# Ranking minibinder variants against a DUF5615 domain-containing protein

The target is a bacterial DUF5615 domain-containing protein.

Target sequence: MPPKLHLNEHLSPRLAGQLRQYGFDVTSTVEMNMIAVADDEQFAFAVSEQRAIVTINFSDFVALHQGYLADGQGHWGIILSTEESTATLRRRLLRLLNTLSGDNLKNQIRWLNEFK

Starting binder sequence: MDIEKFVEDHEALREIRQEIRELFANGEFTSEAALKQFFKVEAAVRKIMPGMGEREAKRLTNSVMLFLLKDGAKYEQ

Predicted starting complex, target first:
């Protein structure tokens, strides 16, 4: 089963819609009006829905990853990316979604640049 | 802040830049390698800017890492 995704606020809601058109389960902070919600609460939301989070905010989410694992909590993955065009992000995310299962991402940090 | 100048002004960051360039050039850019380099950048920023608050240091670390990744990607085969 492909991963379920949650796109953080720096990623376009249009990208989420496009990935859904390809048949993947994707939510977006922007679409859900969660921009004012702190990163830890956004991550908790993603975890509660068994979603990997996609973000360009390395420092905060690396820290959340470390904190979750130290506390014995699990998560469904963190996908880190550089700032790229929507077309580039779509291409890379489609490659990831067609390569990995949700289980492959569980408790992992992956860099989207691996899926160029 | 001019991130390119900041990297150029500090040997530790220039060394990390070279390591990242080589990872891309050799096709060795993995998530594990990238995370290792992120921790090196974090440590270097803390040493270079020891009086900087934690939130600002996190932002600077993130900006430096984004810059180094975009720079290194130019060297991919």
């Amino acid at each position: 089963m492909p991963p379920k995704l949650h796109l953080n606020e720096h990623l376009s809601p249009r990208l989420a819609g496009q990935l859904r058109q390809y048949g993947f389960d994707v939510t977006s902070t922007v679409e859900m009006n969660m921009i004012a919600v702190a990163d830890d609460e956004q991550f908790a939301f993603a975890v509660s829905e068994q979603r990997a989070i996609v973000t360009i905010n390395f420092s905060d989410f690396v820290a959340l990853h470390q904190g979750y694992l130290a506390d014995g909590q699990g998560h469904w993955g963190i996908i880190l990316s550089t700032e790229e065009s929507t077309a580039t992000l779509r291409r890379r995310l489609l490659r990831l979604l067609n390569t990995l299962s949700g289980d492959n991402l569980k408790n992992q940090i992956r860099w989207l640049n691996e899926f160029k | 802040m001019d991130i390119e100048k900041f990297v150029e002004d500090h040997e530790a960051l220039r060394e990390i830049r070279q390591e990242i360039r080589e990872l891309f050039a050799n096709g060795e850019f993995t998530s594990e390698a990238a995370l290792k380099q992120f921790f090196k950048v974090e440590a270097a920023v803390r040493k270079i800017m020891p009086g900087m608050g934690e939130r600002e240091a996190k932002r600077l670390t993130n900006s430096v890492m984004l810059f180094l990744l975009k720079d290194g990607a130019k060297y991919e085969q």

All structures and outcomes here are computed, and none is confirmed by experiment.

## 1. L69T

Predicted affinity goes down with L69T, so the starting design remains the incumbent, the best design so far. In binder helix 4, L69 rests against target F58, T82 and W111. Threonine reaches only T82, and binder L35 also loses contact with target I109. A polar hydroxyl is probably a poor fit beside two aromatic rings.

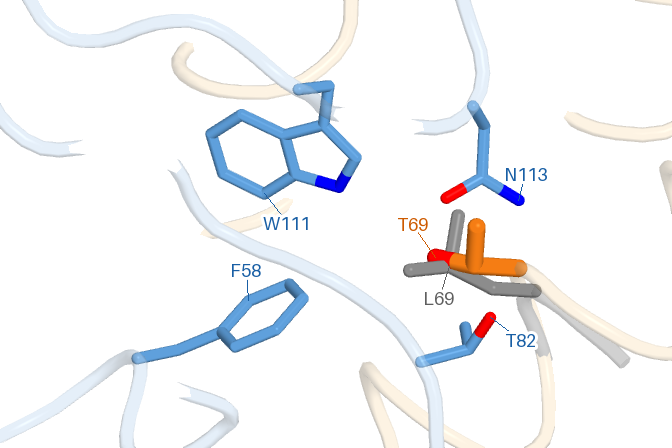
L69T is shown with target F58, T82, W111 and N113, the old side chain in gray, the new one in orange and target residues in blue. Dashes in these pictures mark polar contacts in a single prediction; the description keeps to bonds found in a majority of the models.

## 2. K36F/L69A

The prediction places K36F/L69A about level with the incumbent, which stays. Binder position 36, in helix 3, has no lasting target contact as either residue. Alanine at 69 keeps target W111 but gives up F58 and T82. Staying nonpolar may matter more than size here, although compensation by K36F cannot be excluded.

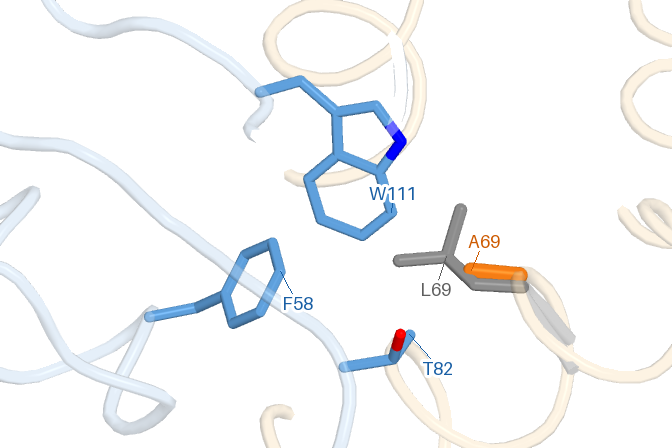
L69A is shown with target F58, T82 and W111.

## 3. F38Q

Swapped into the incumbent, F38Q is predicted to impair binding severely, and it is dropped. F38, in binder helix 3, lies against F58, S59 and V62 of a target helix. With glutamine, the binder cannot be placed reliably, so its new contacts are unknown. A polar amide probably cannot replace the ring on this largely hydrophobic patch.

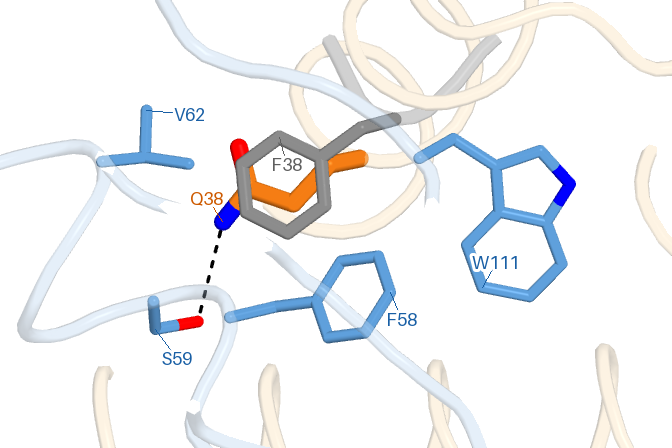
F38Q is shown with target F58, S59, V62 and W111.

## 4. F39L/M65W

According to the prediction, F39L/M65W makes the binder worse at holding the target, and neither mutation is kept. In binder helix 3, F39 covers target V62 and Q66, which leucine only grazes. In helix 4, tryptophan preserves the contact of M65 with target F58. However, binder L66 loses F58, and binder N62 loses its hydrogen bond to the target S59 backbone. Reduced coverage at 39, crowding at 65 or both could be responsible.

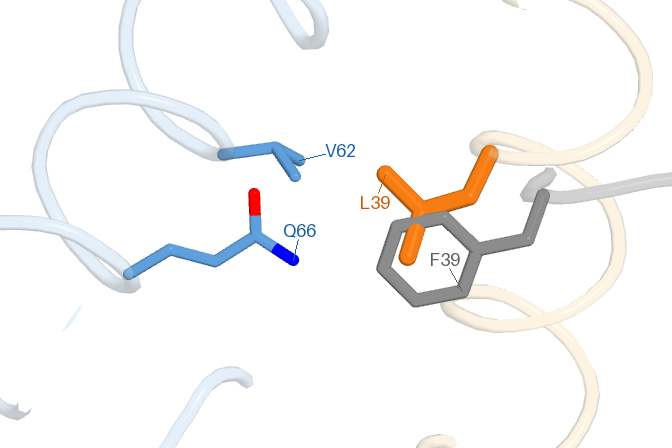
F39L is shown with target V62 and Q66.

## 5. I16V

With I16V, the binder is predicted to grip the target more tightly, and this variant becomes the incumbent. Position 16, in binder helix 2, makes no consistent target contact before or after. Elsewhere, binder F29 gains packing against target E114. The shorter side chain may let the helices settle differently, but the contacts do not establish a cause.

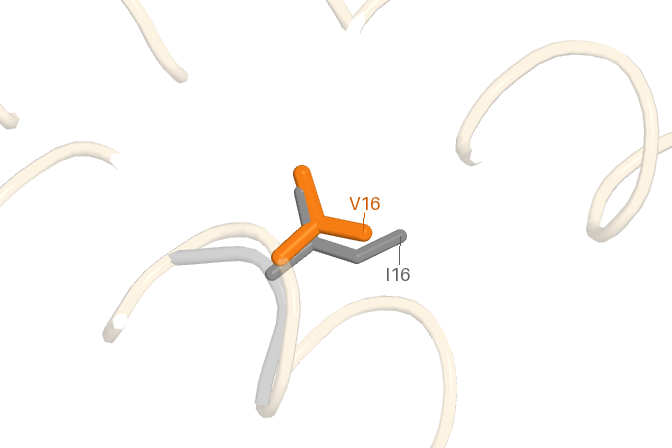
I16V is shown with no target residue close enough to draw.

## 6. L69D

For L69D, binding is expected to fall sharply, so leucine stays. Binder L69 contacts target F58, T82 and W111, whereas the aspartate variant yields no trustworthy arrangement of the complex. Burying a charge beside aromatic rings is probably costly. This fits the earlier results, in which polar threonine fares worse than leucine and the alanine-containing variant holds level.

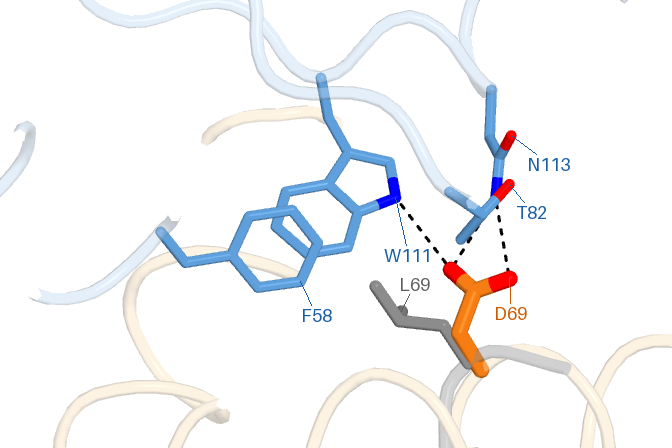
L69D is shown with target F58, T82, W111 and N113.

## 7. F38L

Predicted affinity drops steeply with F38L, and the incumbent stands. Leucine still touches target F58 and V62 but no longer reaches S59, while binder F29 loses target N113 and E114. Hydrophobicity alone appears insufficient at position 38. The broad, flat ring may be needed to seat the binder so that more distant contacts also form.

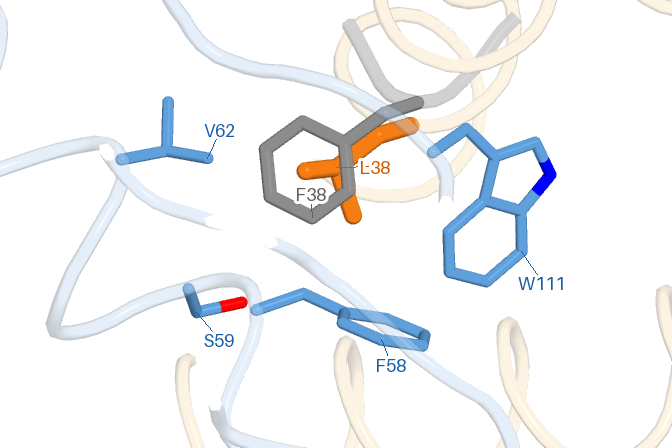
F38L is shown with target F58, S59, V62 and W111.

## 8. T30D/K58R

The calculation ranks T30D/K58R above the incumbent, so both mutations are carried forward with I16V. In a binder loop, T30 only brushes target E114, and aspartate has no stable contact in this variant. In helix 4, binder R58 does what lysine does: it lies against target S59, hydrogen bonds to it through its own backbone and forms a salt bridge with target D60.

Binder S31 gains packing against target E114 but loses the hydrogen bond from its own backbone to that residue. These small shifts leave the gain unexplained, and neither mutation can be credited alone.

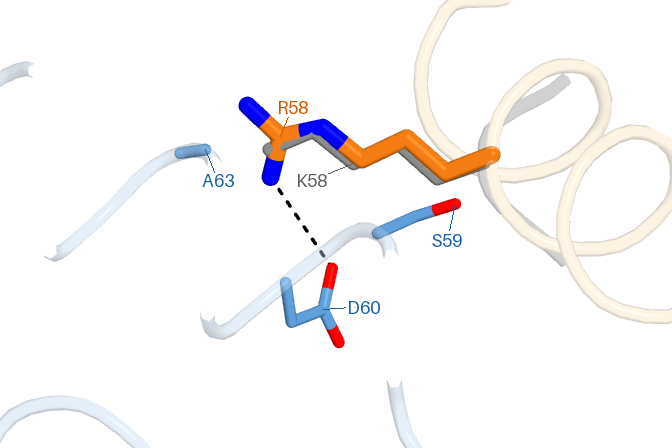
K58R is shown with target S59, D60 and A63.

## 9. F29A

Introduced into the incumbent, F29A boosts predicted binding, and it joins the retained mutations. Binder loop residue F29 lies against target W111, N113 and E114. Alanine keeps only the W111 packing, but its backbone now hydrogen bonds to N113. Binder F24, in helix 2, also reaches W111, and the binder S31 backbone regains its bond to E114.

In exchange, binder S31, N62 and M65 lose packing against target E114, F58 and W111, respectively. Removing the ring plausibly lets the loop approach in a way that favors backbone hydrogen bonds.

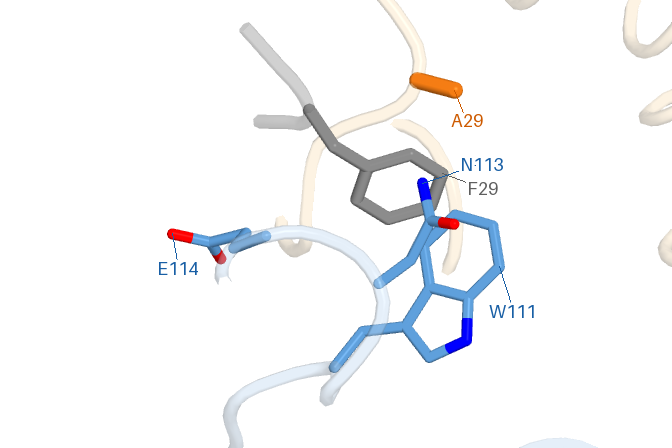
F29A is shown with target W111, N113 and E114.

## 10. S31D

The prediction is that S31D makes the binder much worse at holding the target, so serine stays. In binder helix 3, S31 touches target R110 and hydrogen bonds to the W111 backbone and to E114. Aspartate keeps the W111 bond and adds a salt bridge with R110, but it loses the E114 bonds and brings its negative charge close to that glutamate. Binder M65 also loses target F58. Repulsion and lost hydrogen bonds probably outweigh the new salt bridge.

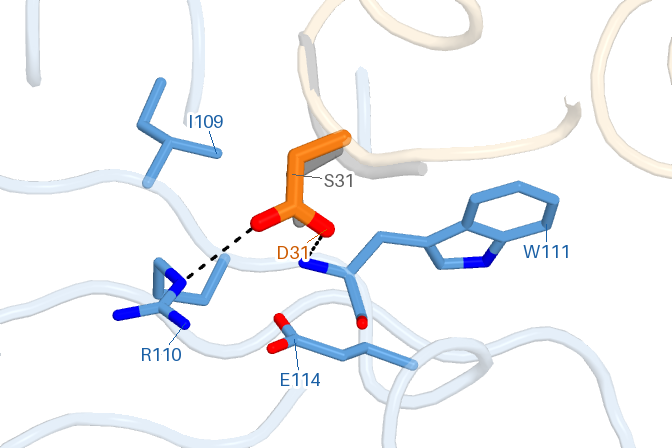
S31D is shown with target I109, R110, W111 and E114.

## 11. N62E

With N62E, the binder is modelled as binding far more loosely, and the incumbent is unchanged. From binder helix 4, N62 rests on target N57 and hydrogen bonds to the backbone of target I56, F58 and S59. Glutamate keeps all but the I56 bond, and binder M65 loses target F58. An amide can both donate and accept hydrogen bonds, whereas a carboxylate only accepts. The missing donor, extra length and added charge may all contribute.

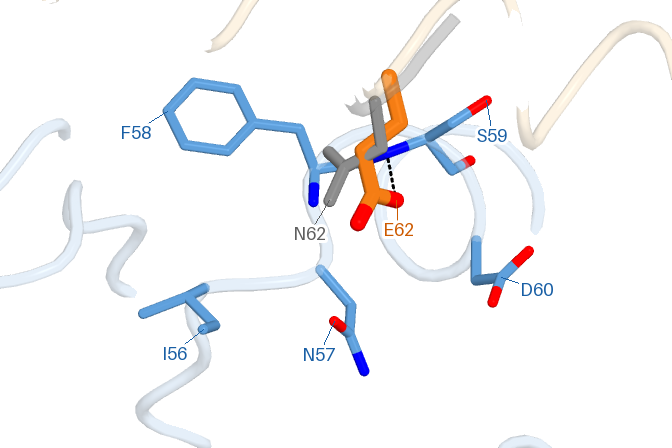
N62E is shown with target I56, N57, F58, S59 and D60.

## 12. F39W/E76W

For F39W/E76W, the model expects a large fall in binding, and the pair is discarded. Binder W39 contacts target V62 and Q66, as phenylalanine does. At binder loop position 76, tryptophan replaces a salt bridge to target K116 with packing alone. The binder N62 backbone gains a hydrogen bond to target S59, while binder M65 loses target F58. The lost charge pair and the extra bulk at 39 are both plausible causes, and this variant cannot separate them.

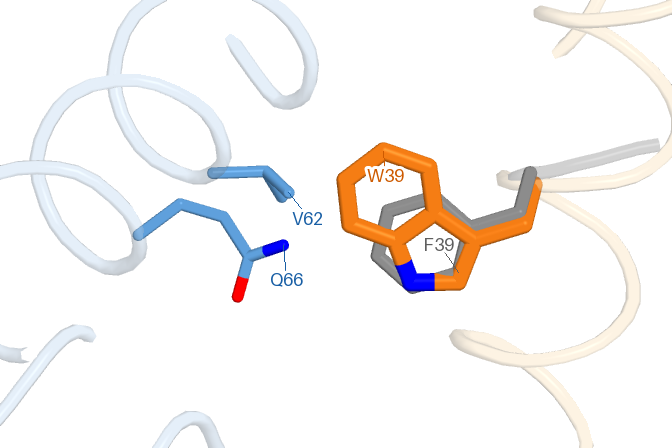
F39W is shown with target V62 and Q66.

## 13. K70L

Predicted affinity is essentially flat with K70L, so the incumbent keeps lysine. In binder helix 4, K70 makes only glancing contact with target E83. Leucine instead settles against target T82, and binder N62 gains packing against target F58. Added contacts evidently need not improve a design.

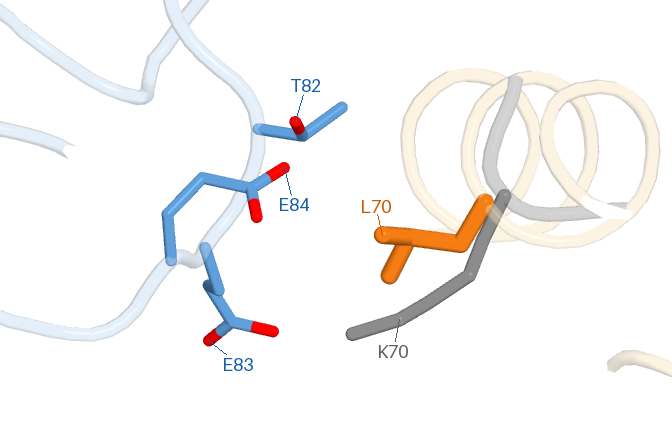
K70L is shown with target T82, E83 and E84.

## 14. S31F/M65T

The prediction puts S31F/M65T far below the incumbent, and both mutations are dropped. In the incumbent, binder S31 hydrogen bonds to target W111 and E114, and binder M65 touches target F58. The variant has no dependable bound structure for comparison. Phenylalanine removes a hydroxyl and may crowd its site, while threonine is shorter and more polar than methionine. Either could contribute to the loss.

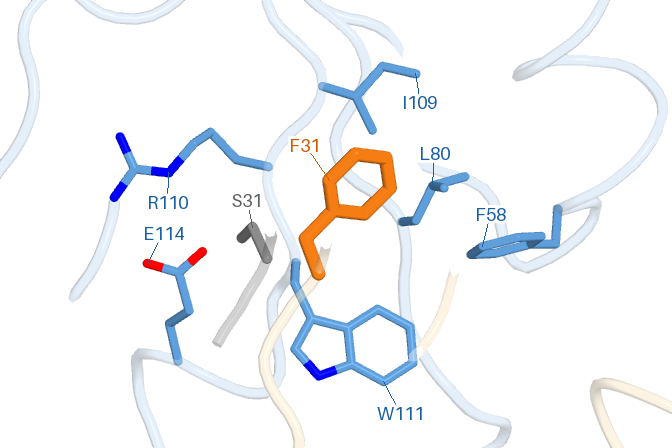
S31F is shown with target F58, L80, I109, R110, W111 and E114.

## 15. F38D

Placed in the incumbent, F38D greatly weakens predicted binding, so phenylalanine remains. Aspartate touches and hydrogen bonds to target S59 but abandons F58 and V62. Binder L35 and T61 gain contacts with target V62 and S59, respectively. Meanwhile, binder R58 loses its hold on S59, and binder N62 loses its bond to the target I56 backbone. As with glutamine and leucine, the likely problem is the missing aromatic surface.

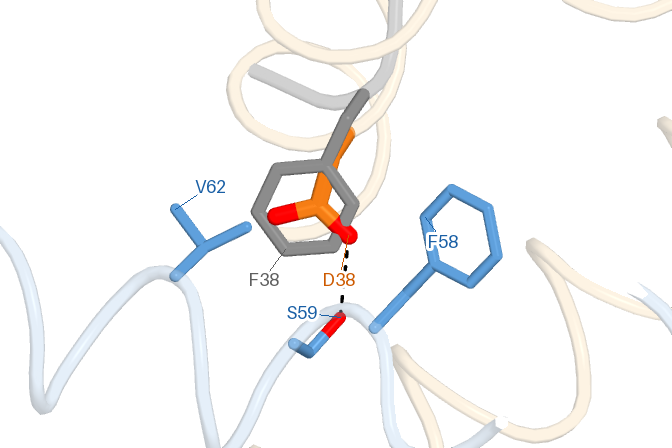
F38D is shown with target F58, S59 and V62.

## 16. L35K

According to the prediction, L35K leaves the binder less able to hold the target, and it is not kept. In binder helix 3, L35 meets I109 on a target strand, whereas lysine finds no lasting partner. A flexible, charged side chain probably makes a poor substitute in this hydrophobic pairing.

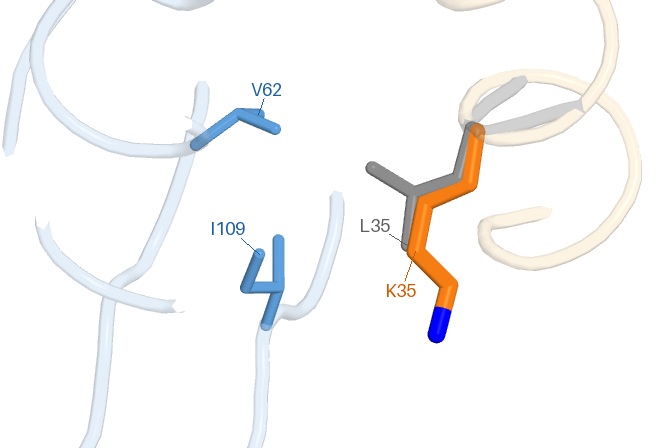
L35K is shown with target V62 and I109.

## The best design and what the target favors

The best design overall is variant 9, which carries I16V/F29A/T30D/K58R. It ranks far above the start in predicted binding, and its interface is modelled with confidence.

Final binder sequence: MDIEKFVEDHEALREVRQEIRELFANGEADSEAALKQFFKVEAAVRKIMPGMGEREARRLTNSVMLFLLKDGAKYEQ

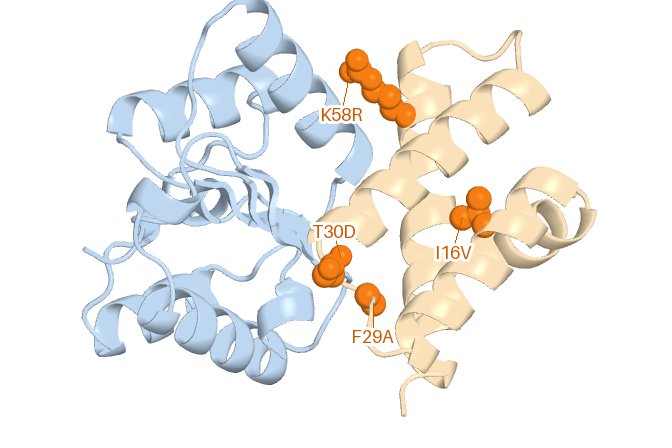
The final complex is shown with the target in pale blue, the binder in pale orange and the side chains that differ from the start as orange spheres.

The predictions favor a nonpolar face on binder helices 3 and 4. Its clearest requirement is phenylalanine at 38, against target F58, S59 and V62, where leucine, glutamine and aspartate all fare far worse. Leucine at 35 suits target I109, and a nonpolar residue at 69 suits target F58 and W111. Binder F39 and M65, along with the salt bridge from binder E76 to target K116, seem worth preserving, although the evidence comes only from paired mutations.

They also favor compact, neutral hydrogen bonding residues: serine at binder 31 for target W111 and E114, and asparagine at binder 62 for the backbone of target I56, F58 and S59. Smaller side chains help at two binder positions, alanine at 29 and valine at 16, while D30 and R58 are supported only as a pair.

The predictions argue against removing the ring at binder 38, putting polar or charged groups on the target's hydrophobic patches, and placing acidic residues at binder 31 or 62, even when a new salt bridge or hydrogen bond results.